The target is a bacterial DUF1048 domain-containing protein: MGTEPGEQKNRYLRYLEVVTGSFEEKRRYRQCKERIERLPHDYRTAVEALQRYMQHFGPDQSESLVTMLEDLTDLFEQSTADGIPLREVVGEDPVEFAETFLRNYPGGSWIRRERDRLTKAIDRVTGGMQ

The starting binder is a 123-residue nanobody: QVQLQESGGGLVQPGGSLRLSCAASGFISSSFVDSWVRQAPGEGREWVSDIKLSDGNTFYADSVKGRFTIARDNVKNTLYLLMDSLKSDDTAVYYCARSFLLGSRGLRIYIHWGQGTQVTVSS

Structure prediction before any mutation:
Amino acid sequence: MGTEPGEQKNRYLRYLEVVTGSFEEKRRYRQCKERIERLPHDYRTAVEALQRYMQHFGPDQSESLVTMLEDLTDLFEQSTADGIPLREVVGEDPVEFAETFLRNYPGGSWIRRERDRLTKAIDRVTGGMQ
Amino acid sequence: QVQLQESGGGLVQPGGSLRLSCAASGFISSSFVDSWVRQAPGEGREWVSDIKLSDGNTFYADSVKGRFTIARDNVKNTLYLLMDSLKSDDTAVYYCARSFLLGSRGLRIYIHWGQGTQVTVSS
Repeated sequence: MGTEPGEQKNRYLRYLEVVTGSFEEKRRYRQCKERIERLPHDYRTAVEALQRYMQHFGPDQSESLVTMLEDLTDLFEQSTADGIPLREVVGEDPVEFAETFLRNYPGGSWIRRERDRLTKAIDRVTGGMQ
Repeated sequence: QVQLQESGGGLVQPGGSLRLSCAASGFISSSFVDSWVRQAPGEGREWVSDIKLSDGNTFYADSVKGRFTIARDNVKNTLYLLMDSLKSDDTAVYYCARSFLLGSRGLRIYIHWGQGTQVTVSS
């Protein structure tokens, strides 16, 4: 088995949510995929990796996910058209870029929110007894 | 590699003035918007000012309009914030940020942040 069940299942469920959304959401998603396929190889590879990250750690509502994928696609298309080197867009830390990108959206980084909740819960118990 | 480095913060009395600088390295594009954003202790981030690299147009939060001026030196790739008539509630860490302006929906997406510089307005 080359695929972890939990990760593959979560990715599949997010794709199903996009596919089962409104006709307009499905159309927008398909158009993004076609646009991404036309990017230069390096840019396409980066966008596909960022898409995967956002599908796992981004928002869980289909409309929000499609909007974010459109914005990501627009950003990289404009970067290509403007001649901005890929490294100048993403920087040296792709995870930091992805998290910075997600912070542009309300509820965009649910894992950061859960990390904050955990920290605050522990601080409340230990900080109150300090 | 893109780096944003703020400087020029410090302690100043109410009514005083201060100039912040943000040295940028890397590529310059008309798709960028450079910004100042501040964060007071215990508060969320508060947008302060923008300058569009495409046309030089500037924008200000109501709380700072008329007191602060954003400017950019394209030759030095340096962003400035000139702060006048400082008040105690201007006390914050000031960040420079770079955004990508998406033409498709007029949205601004922050892509890079500096480390921040402290401004303290205290008597």

The site is mostly helical. It mixes acidic target residues (Asp71, Asp74, Asp82, Glu88) with hydrophobic ones (Leu75, Ile84, Phe97, Phe101), and the nanobody meets it with CDR1, CDR3 and its N-terminus. Numbering runs sequentially along each chain, not by an antibody scheme.

None of these binders has been made or assayed; all structures and outcomes are computed. Each variant is built from, and compared with, the best design so far, called the template.

Should the binder carry His112→Tyr, its predicted affinity holds about steady. In CDR3, histidine hydrogen-bonds to the backbone of target Glu88 and Val89. Tyrosine keeps the Val89 bond, which may be enough. The template is unchanged.

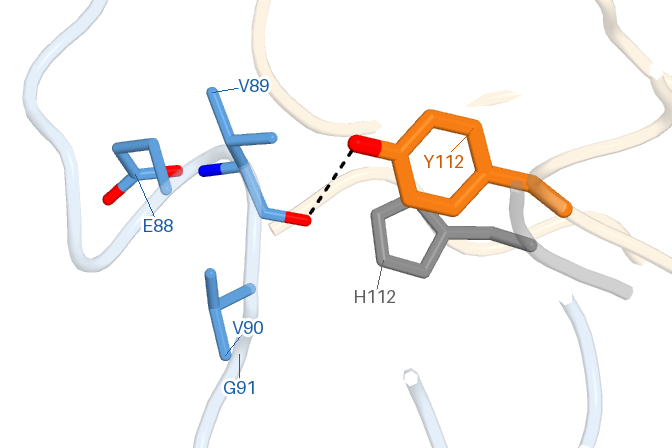
His112→Tyr beside target Glu88 and Val89, with the old side chain gray, the new one orange and target residues blue. Each close-up shows one of several predicted models, with close polar atoms joined by dashes; a bond that most other predictions lack is treated as absent in the text.

Try Leu107→Lys/Ile109→Phe/His112→Gln, and modelled binding drops. The variant has no reliable placement, so only the old CDR3 contacts offer clues. Ile109 rests against target Phe101 and Asn104, where a bulkier ring may not fit, but His112 and the lightly engaged Leu107 change too.

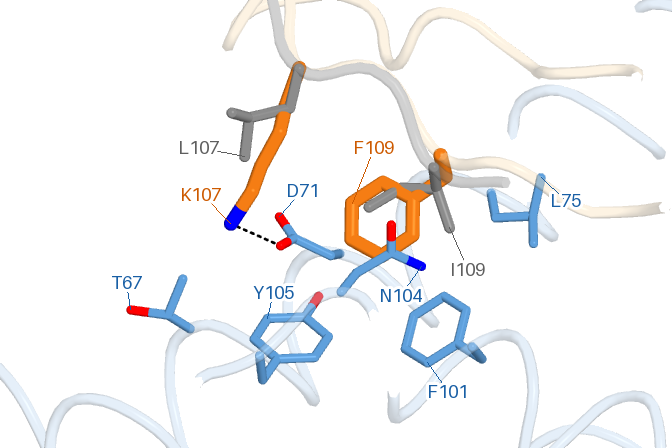
Ile109→Phe and Leu107→Lys with target Asp71, Phe101 and Asn104.

If you make Ser29→Lys/Phe100→Asp, predicted binding goes down sharply, and no convincing complex emerges. Phe100 in CDR3 lies against target Leu75, Gln78, Ser79 and Ile84, while Ser29 in CDR1 also touches Ile84. Putting a charged aspartate in that partly greasy patch is probably costly, though the lysine may share the blame.

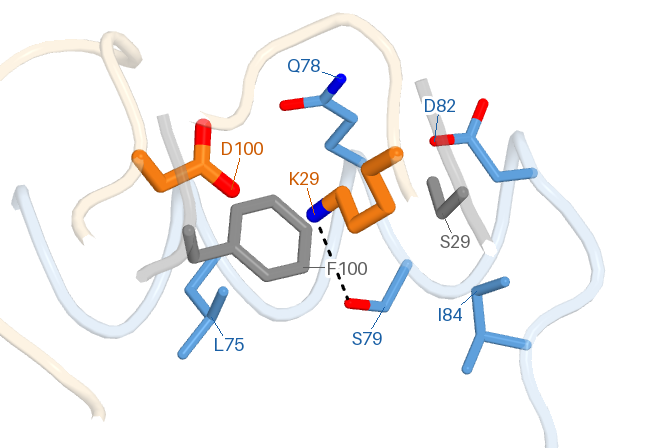
Phe100→Asp and Ser29→Lys with target Leu75, Gln78 and Ile84.

In the presence of Ser99→Ala/Ser104→Pro/Leu107→Arg, computed binding appears greatly diminished. The original CDR3 residues hardly engage the target, and the variant's position is uncertain, so contacts don't explain the loss. Proline restricts the backbone and might distort the loop.

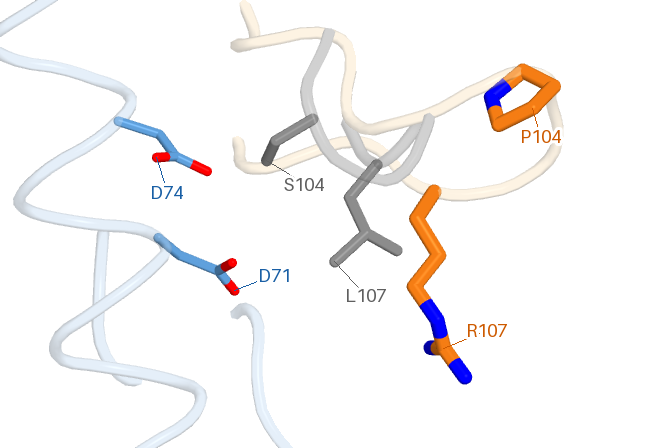
Leu107→Arg and Ser104→Pro, overlaid on the template's pose, near target Asp71 and Asp74.

The predicted consequence of Phe27→Ala is weakened binding. This CDR1 ring covers target Ile84, Pro85 and Glu88. Alanine keeps the backbone hydrogen bond to Glu88 but gives up the packing, and binder Gln1 and Leu101 lose hydrogen bonds too. The ring seems to help seat the wider interface.

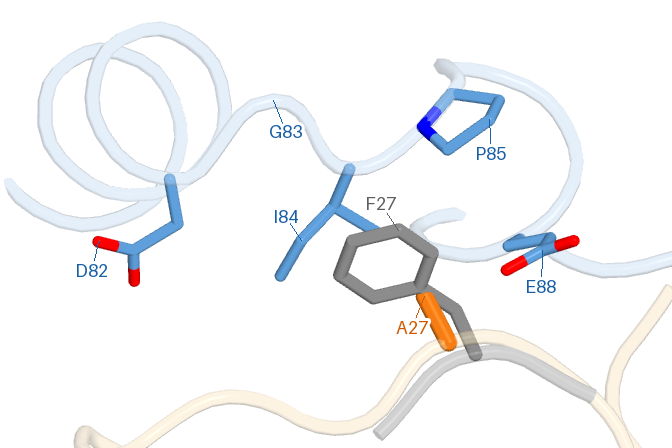
Phe27→Ala with target Ile84, Pro85 and Glu88.

Should the binder carry Ser31→Tyr/Ile109→Val/Tyr110→Arg, its affinity is expected to fall steeply. In the template, Ser31 hydrogen-bonds to target Asp82, Ile109 contacts Phe101, and the Tyr110 backbone bonds to Asn104. Any of these could be disturbed, and the modelled complex is too uncertain to say which.

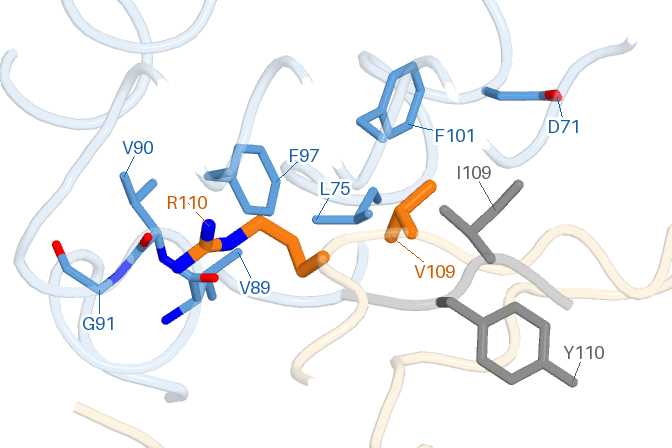
Ile109→Val and Tyr110→Arg, overlaid on the template's pose, with target Leu75, Phe97 and Phe101.

Try Phe27→Ala/Ser31→Met/Ile109→Val, and modelled binding drops a long way, leaving no dependable pose. The loss exceeds that of Phe27→Ala alone, suggesting an added cost from removing the serine hydroxyl near target Asp82, trimming the isoleucine against target Phe101, or both.

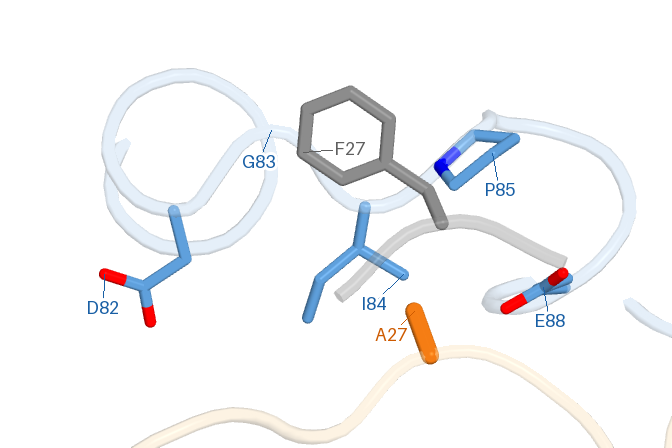
Phe27→Ala, one of this variant's replacements, with target Asp82, Ile84 and Glu88.

If you make His112→Ile, predicted binding goes down. Isoleucine's side chain cannot hydrogen-bond to the backbone of target Glu88 or Val89, and it only grazes Thr100. Since tyrosine is tolerated, this position seems to need a donor that reaches that backbone.

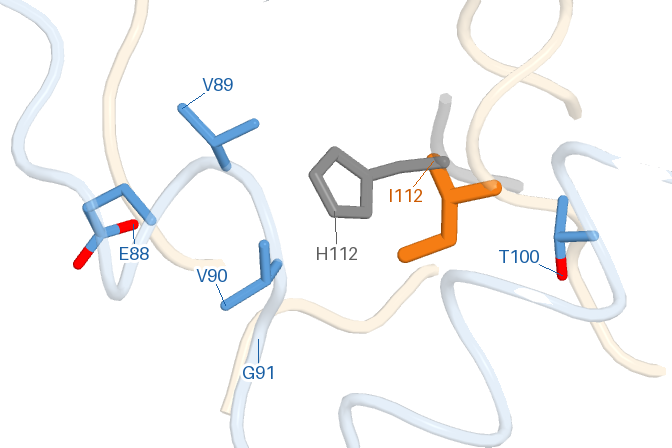
His112→Ile with target Glu88, Val89 and Thr100.

With Leu102→Thr/Gly103→Ser/Leu107→Pro in CDR3, computed binding appears diminished. Leu102 lies across target Asp71, Asp74 and Leu75, whereas the shorter threonine makes only glancing contact. Ser103 bonds to target Asp74 in place of glycine's bond to Gln78, and Pro107 finds no lasting partner. The new bonds apparently fail to repay the lost packing.

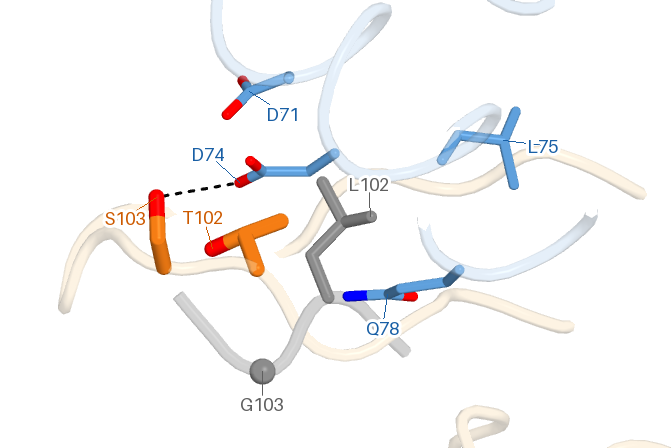
Leu102→Thr and Gly103→Ser with target Asp71, Asp74 and Gln78.

The consequence of Phe100→Tyr/Leu101→Ile is weaker predicted binding. Tyrosine preserves the ring's contacts and adds a hydrogen bond to target Asp82. However, position 101 loses its backbone bond to target Gln78, and bonds to Asn104 and Val89 vanish too. The β-branched isoleucine or the extra hydroxyl may shift CDR3.

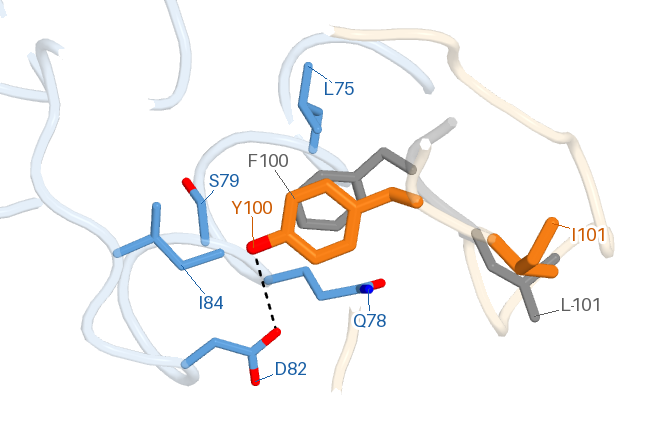
Phe100→Tyr/Leu101→Ile with target Leu75, Gln78 and Asp82.

Should the binder carry Leu102→Val/Tyr110→His, its predicted affinity falls sharply, and it cannot be placed with confidence. Valine may be too short to reach target Leu75 as leucine does. Tyr110 bonds to target Asn104 through its backbone, so contacts say little about histidine's effect.

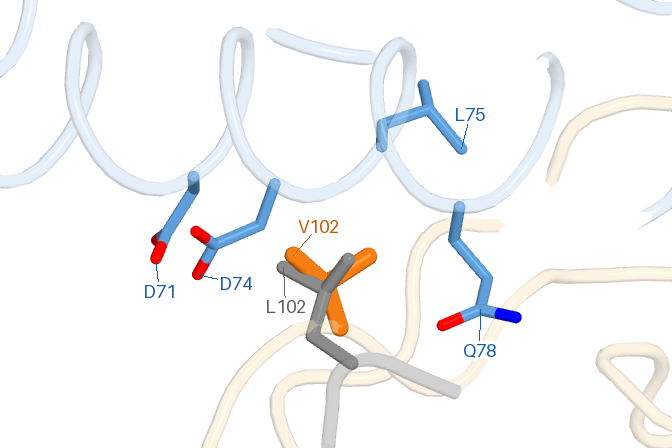
Leu102→Val with target Asp71, Asp74 and Leu75.

Try Phe32→Trp/Leu102→His/Ser104→Glu, and modelled binding plunges, with no clear bound arrangement. Tryptophan may crowd the spot where Phe32 meets target Ile84, and histidine may fit poorly in Leu102's place. Glutamate also brings negative charge toward target Asp74.

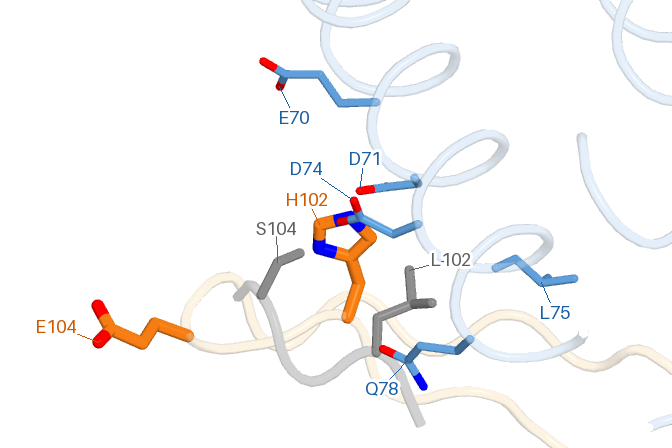
Leu102→His and Ser104→Glu, overlaid on the template's pose, near target Glu70, Asp71 and Asp74.

If you make Ser104→Lys, predicted binding goes up. Serine only brushes target Asp74, and lysine makes no persistent contact, so direct interactions don't account for the gain. Longer-range attraction to the acidic helix is a plausible reason. This variant becomes the template.

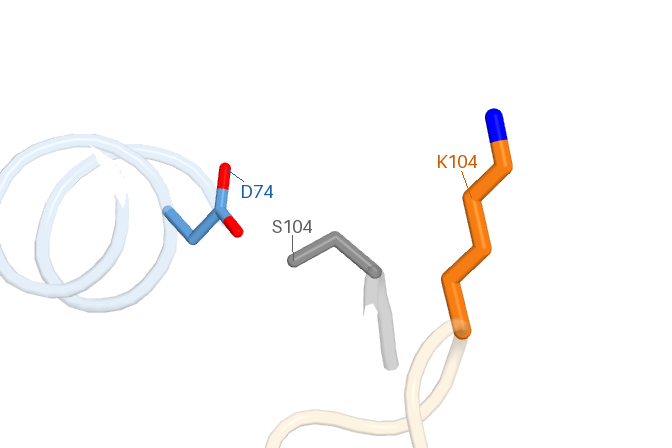
Ser104→Lys near target Asp74.

In the presence of Leu102→Ser/His112→Arg, computed binding appears much diminished, and the pose is unreliable. Serine lacks the bulk that Leu102 lays against the target helix. Arginine can donate hydrogen bonds, but may be too long to reproduce histidine's bond to target Val89.

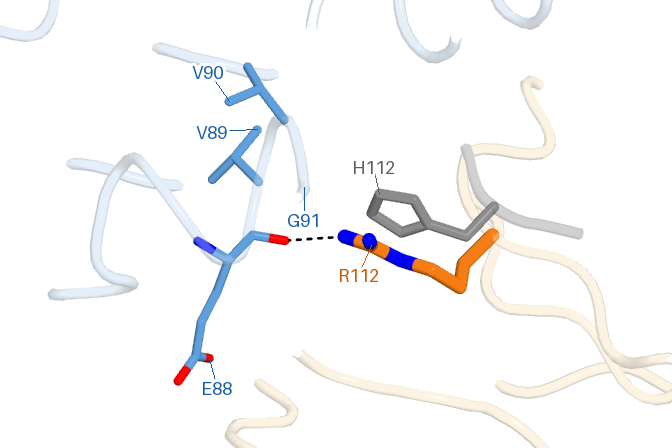
His112→Arg with target Glu88, Val89 and Val90.

The predicted consequence of Gly26→Glu/Phe27→His/Ser29→Gly is greatly weakened binding. Glu26 sits near target Glu92, where like charges should repel. His27 and Gly29 merely skim the surface, whereas their predecessors both press on target Ile84. The binder's N-terminus also loses its hold on Glu88.

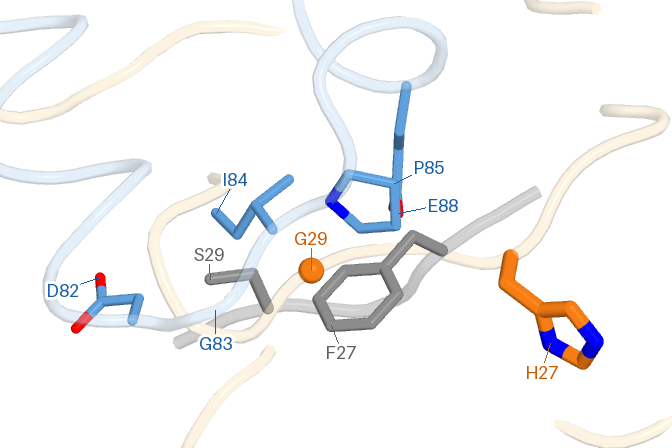
Phe27→His and Ser29→Gly with target Ile84, Pro85 and Glu88.

Should the binder carry Leu102→Asn/Tyr110→Phe, its affinity is expected to rise. Asn102 gives up contact with target Leu75 but hydrogen-bonds to Asp71 and Asp74, whose carboxylates suit an amide donor. Phe110 keeps the backbone bond to target Asn104, and binder Ser29 trades its Ile84 contact for a bond to Asp82. Asparagine offers the more visible explanation, but neither replacement is tested alone. Both join Lys104 in the template.

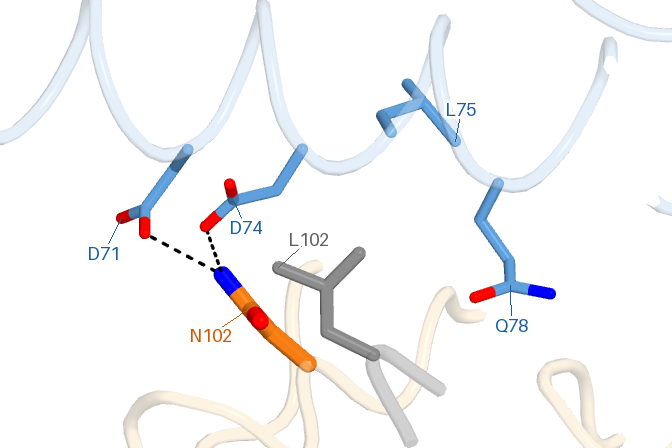
Leu102→Asn with target Asp71, Asp74 and Leu75.

Try Phe32→Tyr/Gly103→Ser/Leu107→Val, and modelled binding rises. Tyr32 in CDR1 keeps the ring against target Leu75 and Ile84 and adds a hydrogen bond to Ser79. Positions 103 and 107 have no stable contacts before or after, though they could help by shaping CDR3. All three are carried forward.

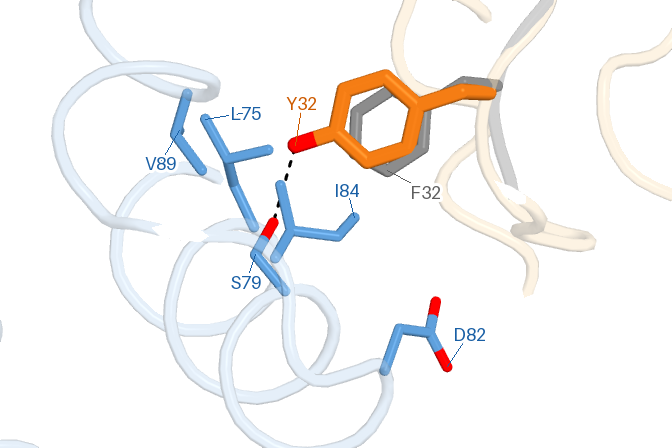
Phe32→Tyr with target Leu75, Ser79 and Ile84.

The best design overall carries Phe32→Tyr/Leu102→Asn/Gly103→Ser/Ser104→Lys/Leu107→Val/Tyr110→Phe and is predicted to bind far better than the start. In its confidently modelled interface, Lys104 now forms salt bridges with target Asp74 and Glu77, although it also lies near the target's positively charged Arg35.

Its sequence is: QVQLQESGGGLVQPGGSLRLSCAASGFISSSYVDSWVRQAPGEGREWVSDIKLSDGNTFYADSVKGRFTIARDNVKNTLYLLMDSLKSDDTAVYYCARSFLNSKRGVRIFIHWGQGTQVTVSS

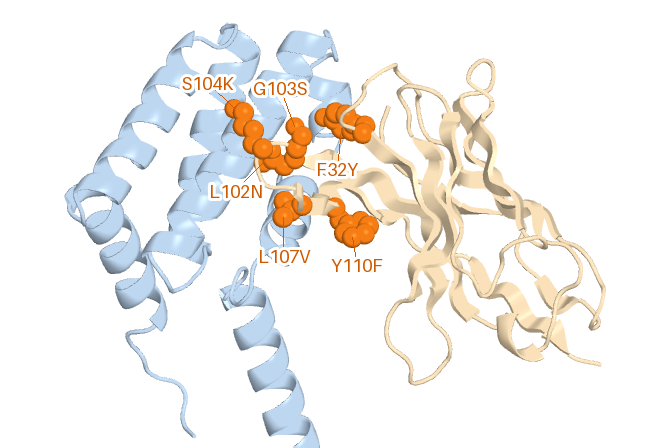
The final complex, with the target pale blue, the binder pale orange and side chains that differ from the start as orange spheres.

For this target, the predictions favor an aromatic core edged with hydrogen-bond donors and positive charge. Keep rings at binder positions 27, 32 and 100, around target Leu75 and Ile84, with tyrosine at 32 to reach Ser79. Keep the hydrophobic Ile109 and Ile111 against target Phe101 and Phe97. Face the acidic helix with binder Asn102, Lys104 and Arg105, the last pairing with target Asp71, and use histidine or tyrosine at 112 to reach the target's Val89 backbone.

The predictions argue most directly against removing the ring at 27 or making 112 aliphatic. Less certainly, since these come with other replacements, they disfavor acidic residues at 26, 100 and 104, proline at 104 or 107, resizing Ile109, and side chains at 102 that neither pack like leucine nor bond to both aspartates.